The surface that the binder covers is a largely hydrophobic face formed by two helices and their connecting loop, with a few charged residues at its margins. It belongs to the small subunit of exodeoxyribonuclease 7 from Alkaliphilus oremlandii, and the design set against it is a helical minibinder of 71 residues. All structures and outcomes described here come from computation, not from experiment.

Target sequence: MESINFEETLKKLEDVVHKLEVEELSLDDSLKIFEEGIGLYRQCSNELNKIEKKISIIIEENEEFKKVPFPHDEEES

Starting binder sequence: SLAERFREVVEELESSKLTIGERLSLVFFKRVLSQAGADEQRRFGRLPIDFLREVSSSSRLREAADRLRRQ

Predicted structure:
Amino acid sequence: MESINFEETLKKLEDVVHKLEVEELSLDDSLKIFEEGIGLYRQCSNELNKIEKKISIIIEENEEFKKVPFPHDEEES
Amino acid sequence: SLAERFREVVEELESSKLTIGERLSLVFFKRVLSQAGADEQRRFGRLPIDFLREVSSSSRLREAADRLRRQ
Repeated sequence: MESINFEETLKKLEDVVHKLEVEELSLDDSLKIFEEGIGLYRQCSNELNKIEKKISIIIEENEEFKKVPFPHDEEES
Repeated sequence: SLAERFREVVEELESSKLTIGERLSLVFFKRVLSQAGADEQRRFGRLPIDFLREVSSSSRLREAADRLRRQ
């Protein structure tokens, strides 16, 4: 199977959301489609995480003073 | 009650600016509320609740999901 890029995966995820919104589905079929959506979401998250890591590396190479960013609101946010 | 807590999650999601993961959770929760009785809602509750916790951008949504999970 071809590698799924972020844009293509996001479009598939939007199609899943639309299906759950408009189609007449049994609860069992709805759960199955929701589980597909979870998988697609995680693919999107993984691809986005890869992009963010690449950007962070580029930033470190060009400006060192920003390599220790302020933490989020600790562990909860 | 479980139905009341599901309604709280839907209301919180609808009152917020939603990411795609939160939209996925919203549409599924609304379907469960419309089609499932209390026992069926319990059968489906953990997976979508755990996913909502995974994707939520706010602590209020995570707390609402935690309340559902404890049911």

At the outset, the binder's second helix lays Ile20, Leu24, Val27 and Phe28 across the target's Leu13, Val17, Leu20, Leu31 and Phe34, while binder Arg31 and Gln35 hydrogen-bond to the target backbone around the loop. The binder's third helix contributes Phe44, Phe51, Glu54 and Val55, covering a strip from the target's Leu27 to its Tyr41 and Arg42. Each step makes several swaps in the template, meaning the best binder so far.

## Step 1: Glu11Arg and Gly21Ala

The Glu11Arg and Gly21Ala variant, set against the template, is predicted to be a roughly equivalent binder and is not retained. Position 11, in the binder's first helix, makes no lasting contact with either charge. The methyl group added at binder position 21 turns a glancing approach to target Tyr41 into packing, without evident benefit.

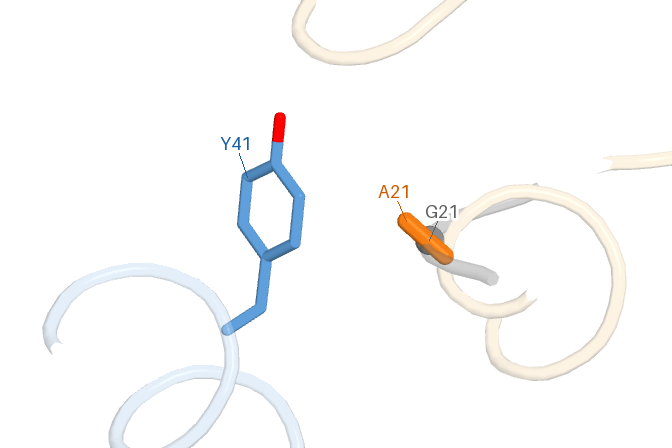
Gly21Ala beside target Tyr41, with the old residue in gray, the new in orange and the target in blue. Each close-up shows one of several predicted models, with close polar atoms joined by dashes; some don't hold up in repeat predictions, and the text doesn't count them.

## Step 2: Ile20Val and Gln35Leu

In the presence of Ile20Val and Gln35Leu, modelled binding appears essentially unaffected, and the template stands. The shorter valine keeps target Leu13 and Glu14 but no longer reaches Val17. The leucine gives up a hydrogen bond to the backbone of target Leu25 and rests against target Leu27, possibly an even exchange.

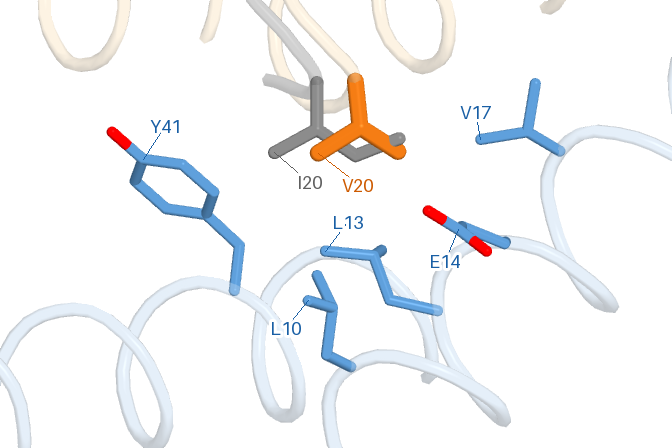
Ile20Val among target Leu13, Glu14 and Val17.

## Step 3: Arg46Ser and Val55Thr

For predicted binding, the pairing of Arg46Ser and Val55Thr is detrimental, and it is discarded. Binder position 46 has no persistent contact before or after, and threonine meets target Tyr41 as valine does. A hydroxyl in place of a methyl may be costly to bury against that ring, although the two swaps cannot be separated.

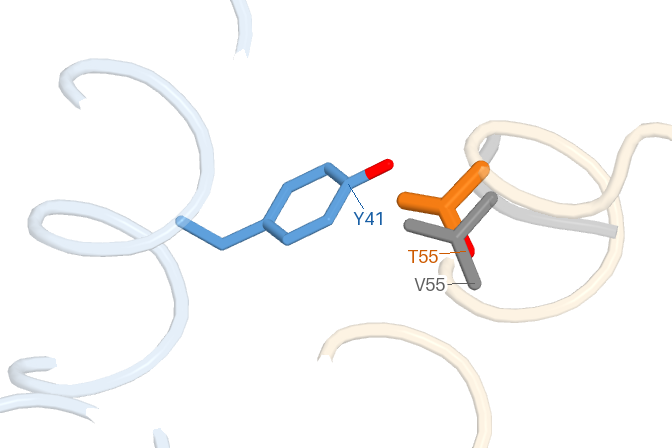
Val55Thr next to target Tyr41.

## Step 4: Arg31Lys and Gln35Leu

Arg31Lys and Gln35Leu are evaluated together. This design is computed to bind about as strongly as the template, which stays. Lysine preserves arginine's hydrogen bonds to the backbone of target Leu20 and Glu23, suggesting that either cationic donor serves, but loses the packing against target Leu25. The new leucine again trades a hydrogen bond for contact with target Leu27, and the salt bridge from binder Glu54 to target Arg42 lapses.

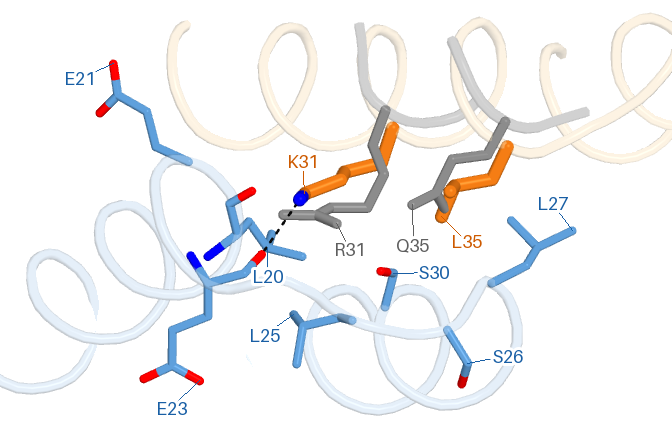
Arg31Lys and Gln35Leu with target Leu20, Glu23, Leu25 and Leu27.

## Step 5: Gln35Leu and Val55Ala

The binder with Gln35Leu and Val55Ala approximately matches the template in predicted binding and is not adopted. The leucine behaves as before. Alanine still reaches target Tyr41, so that contact does not appear to require valine's bulk.

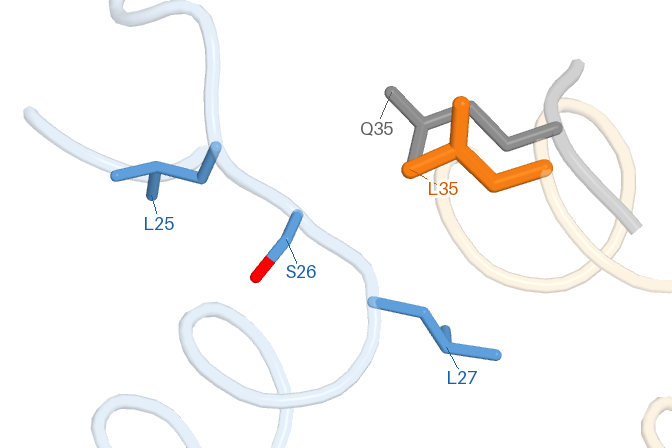
Gln35Leu beside target Leu25, Ser26 and Leu27.

## Step 6: Arg31Lys, Pro48Ala, Val55Ala and Leu61Ile

The variant combining Arg31Lys, Pro48Ala, Val55Ala and Leu61Ile is predicted to be a stronger binder and becomes the template. Its contacts do not explain the gain. Lysine keeps both backbone hydrogen bonds, binder position 48 still only grazes target Phe34, binder Ala55 stays against target Tyr41, and binder position 61 remains outside the interface. Replacing a proline within the third helix may steady that helix, but no variant tests this alone.

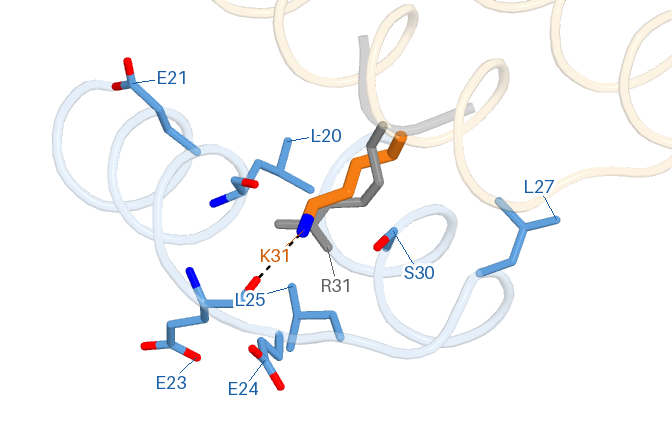
Arg31Lys with target Leu20, Glu23 and Leu25.

## Step 7: Ile20Val and Gln35Leu

With Ile20Val and Gln35Leu in the new template, computed binding appears little changed, and neither is kept. Valine again falls short of target Val17. Binder Gln35 here bonds to the backbone of both Leu25 and Leu27 of the target, yet leucine's nonpolar contact with the latter seems an adequate substitute.

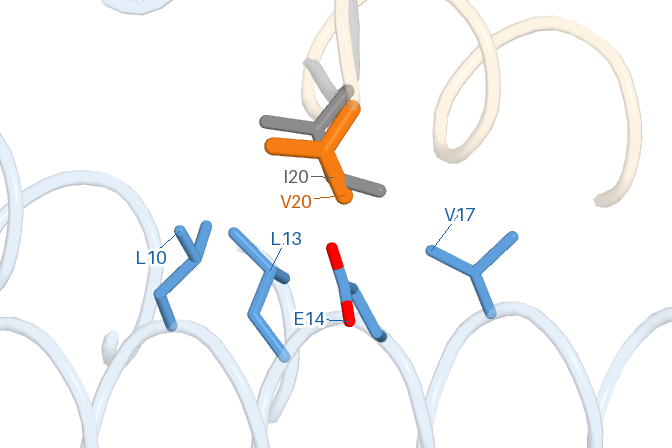
Ile20Val near target Leu10, Leu13, Glu14 and Val17.

## Step 8: Phe44Ile and Glu54Trp

Together, Phe44Ile and Glu54Trp are severely detrimental to predicted binding and are rejected. Isoleucine holds target Leu27 but loses Leu31. Tryptophan abolishes the salt bridge to target Arg42, instead lying against target Tyr41, Val68 and Phe70 and hydrogen-bonding to the Val68 backbone. Contacts so near the target's C terminus may be poor compensation for losses on the helical face.

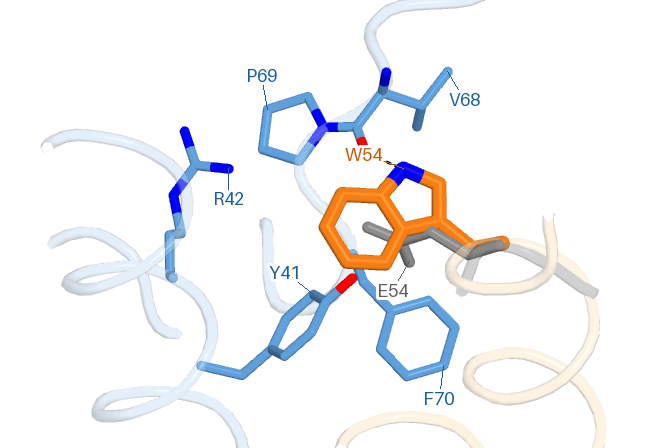
Glu54Trp with target Tyr41, Arg42, Val68 and Phe70, the old binder superposed on the new pose.

## Step 9: Lys17Pro and Ala36Gly

Lys17Pro and Ala36Gly are evaluated next. This design is expected to bind more strongly than the template and replaces it. Both swaps lie in binder loops: position 17 makes no stable contact, and position 36 only brushes target Leu27, before and after. No new contact accounts for the result. Proline restricts the backbone and glycine permits unusual turns, so either might suit its loop better.

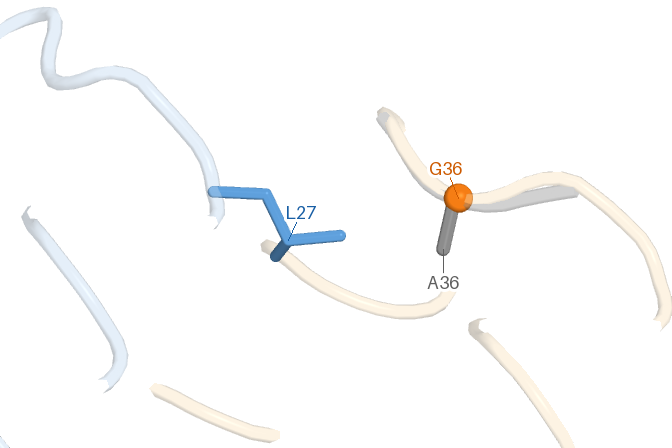
Ala36Gly near target Leu27.

## Step 10: Ile20Tyr, Val27Arg, Lys31Ile and Gln35Leu

The binder with Ile20Tyr, Val27Arg, Lys31Ile and Gln35Leu is predicted to underperform the template by a wide margin and is dropped. It cannot be placed reliably on the target, so only the old contacts guide interpretation. Tyrosine adds bulk where isoleucine fits against target Leu13 and Val17, and arginine brings a long, charged chain to target Leu20. The other two swaps remove both side chains that bond to the backbone around the target loop.

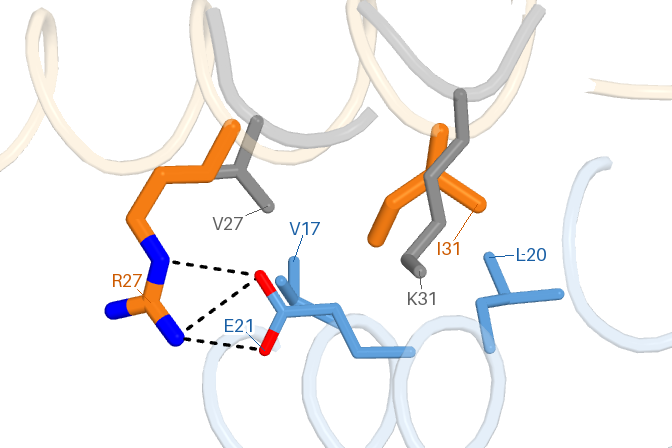
Lys31Ile and Val27Arg with target Val17, Leu20 and Glu21, the old binder overlaid on the new pose.

## Step 11: Leu24Ile and Ala55Ile

The Leu24Ile and Ala55Ile variant is modelled as a far weaker binder than the template, which is retained. Binder Leu24 spans both target helices, touching their Val17, Phe34 and Gly37. Its replacement loses target Gly37 and leans toward Leu13 and Val16, while binder Arg23 loses its salt bridge to target Glu21. Branching close to the backbone may prevent the side chain from filling the space over the glycine. Binder Ile55 still meets target Tyr41, though its added bulk could contribute.

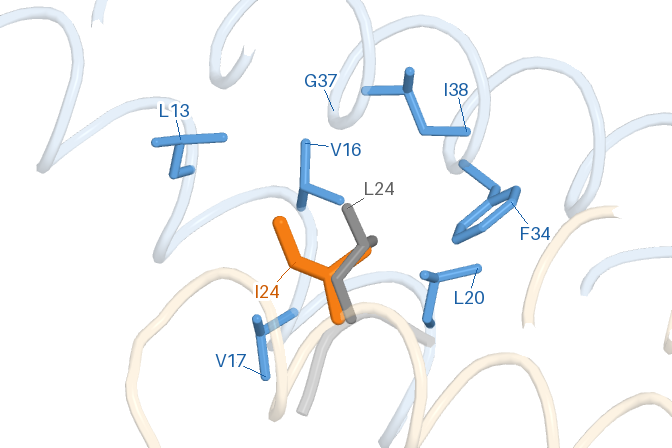
Leu24Ile among target Leu13, Val16, Val17, Phe34 and Gly37.

## Step 12: Leu24Val, Val27Asn, Phe44His and Glu54Gln

In the presence of Leu24Val, Val27Asn, Phe44His and Glu54Gln, predicted binding appears greatly diminished, and the template is unchanged. No dependable model of the complex emerges. The swaps shorten the central leucine, put polar groups where the binder covers target Leu20, Leu27 and Leu31, and neutralize the partner of target Arg42. Any of these could matter.

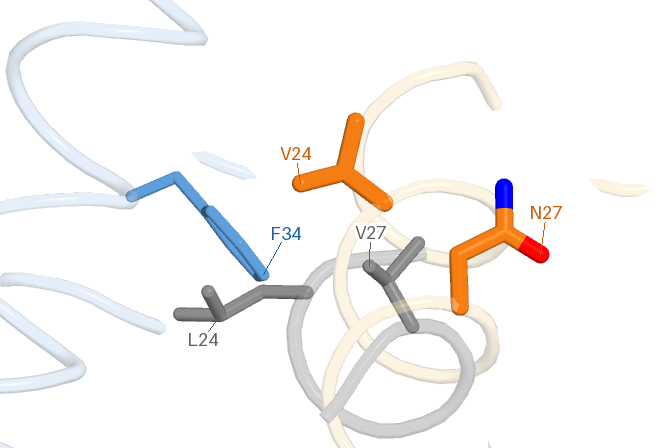
Leu24Val and Val27Asn with target Phe34, the old binder superposed on the new pose.

## Step 13: Ser25Ala and Phe44Leu

For computed binding, the pairing of Ser25Ala and Phe44Leu is beneficial, and both enter the template. Leucine covers target Leu27 and Leu31 as phenylalanine does, and alanine, like serine, scarcely reaches target Phe34. The contacts therefore leave the gain unexplained. Alanine's preference for helices or a closer fit among the leucines could be responsible.

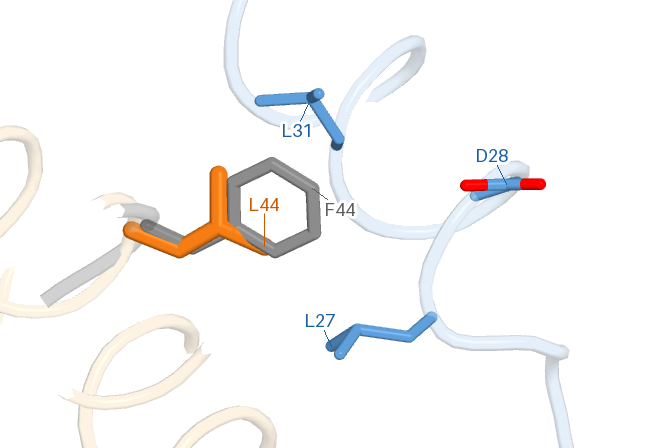
Phe44Leu with target Leu27, Asp28 and Leu31.

## Step 14: Gly21Ala and Arg43Glu

Gly21Ala is evaluated with Arg43Glu. This design is predicted to bind slightly more weakly than the template and is set aside. Alanine again makes fuller contact with target Tyr41, binder position 43 has no regular partner in either form, and binder Lys31 stops packing against target Leu20. Since Gly21Ala is tolerated in step 1, the charge reversal may be the cause, although the templates differ.

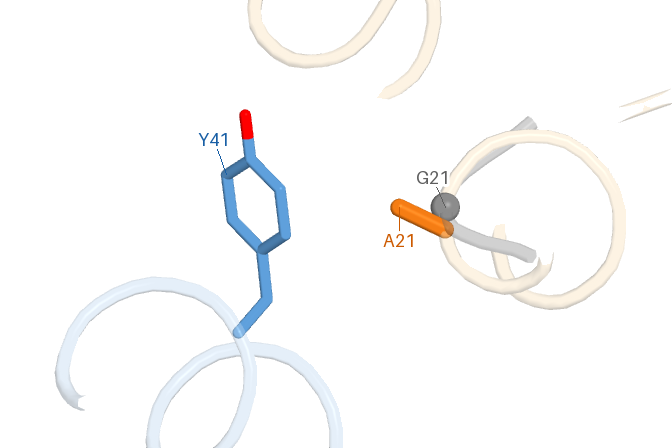
Gly21Ala next to target Tyr41.

## Step 15: Lys31Arg, Ile49Ala, Ser59Pro and Arg69Ala

The binder with Lys31Arg, Ile49Ala, Ser59Pro and Arg69Ala roughly matches the template in modelled binding and does not displace it. Arginine keeps both backbone hydrogen bonds and recovers contact with target Leu25, while the other three positions stay clear of the target. This supports the view that either basic residue can serve at binder position 31.

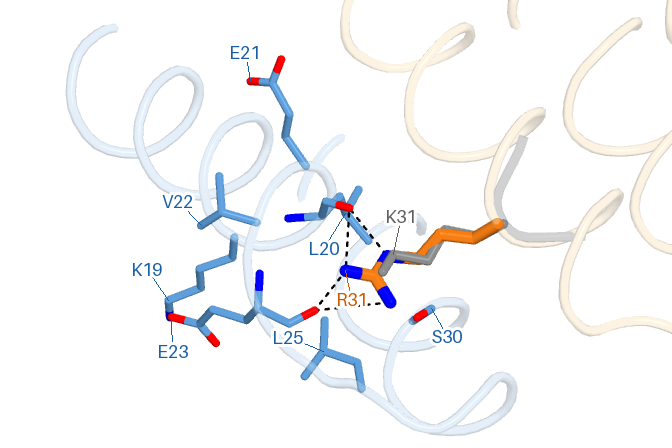
Lys31Arg with target Leu20, Glu23 and Leu25.

## Step 16: Arg23Lys, Leu24Ile, Gly36Met and Leu44Val

The variant carrying Arg23Lys, Leu24Ile, Gly36Met and Leu44Val is predicted to be a much weaker binder and is discarded. Its placement is too uncertain for contacts to be assigned. Leu24Ile is suspect after step 11, but valine may also fall short of target Leu31, methionine may strain the binder loop, and lysine may alter the pairing with target Glu21.

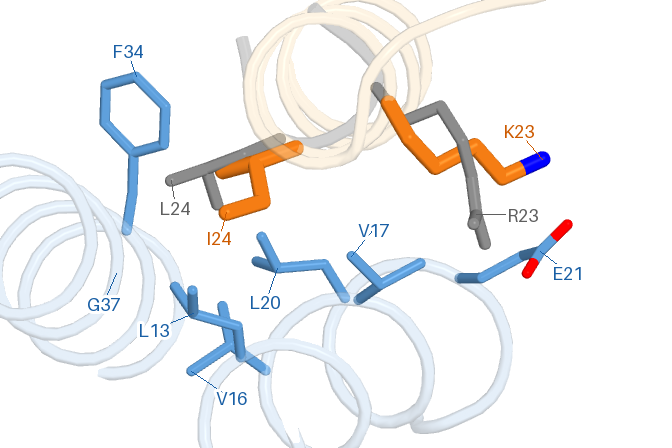
Leu24Ile and Arg23Lys with target Val17, Glu21, Phe34 and Gly37.

## Step 17: Arg23His and Gln35Trp

With Arg23His and Gln35Trp present, computed binding appears sharply diminished, and the template stands. Histidine still touches target Val17 but, being shorter and mostly uncharged, forms no salt bridge with target Glu21. Tryptophan exchanges two backbone hydrogen bonds for packing against target Ser26 and Leu27. Because leucine forfeits the same bonds without evident cost in step 7, the lost salt bridge or the indole's bulk is the likelier cause.

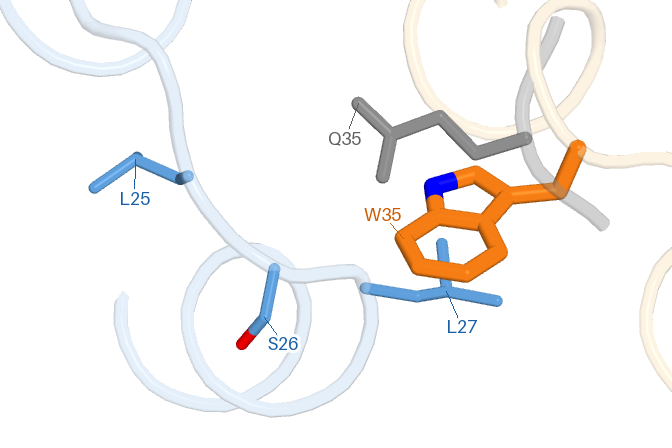
Gln35Trp beside target Leu25, Ser26 and Leu27.

## What the target asks of a binder

The best design is that of step 13, which is predicted to bind far better than the starting one. It carries Lys17Pro, Ser25Ala, Arg31Lys, Ala36Gly, Phe44Leu, Pro48Ala, Val55Ala and Leu61Ile.

Final binder sequence: SLAERFREVVEELESSPLTIGERLALVFFKKVLSQGGADEQRRLGRLAIDFLREASSSSRIREAADRLRRQ

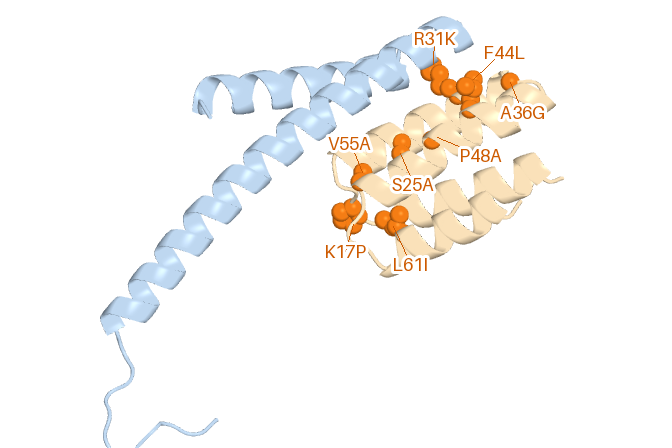
The final complex, with the target in pale blue, the binder in pale orange and the side chains that differ from the start as orange spheres.

The predictions favor a closely fitted hydrophobic center. Binder Leu24 bridges target Val17, Phe34 and Gly37, flanked on the binder by isoleucine or valine at 20 and by Val27. Binder Leu44 covers target Leu27 and Leu31, and a small nonpolar residue at binder position 55 suffices for target Tyr41. Binder Phe28 and Phe51 both meet target Phe34, although neither is ever varied.

At the rim, the favored designs pair binder Arg23 with target Glu21 and binder Glu54 with target Arg42, and use lysine or arginine at binder position 31 to hydrogen-bond to the target backbone. Binder position 35 accepts glutamine or leucine.

The predictions argue against β-branched residues at binder positions 24 and 44, polar groups over the target's leucines, and tryptophan at binder positions 35 and 54, though each warning rests on swaps made in combination. The predicted gains come with modest swaps that leave the contacts nearly intact, which suggests preserving this interface while refining the helices and loops that support it.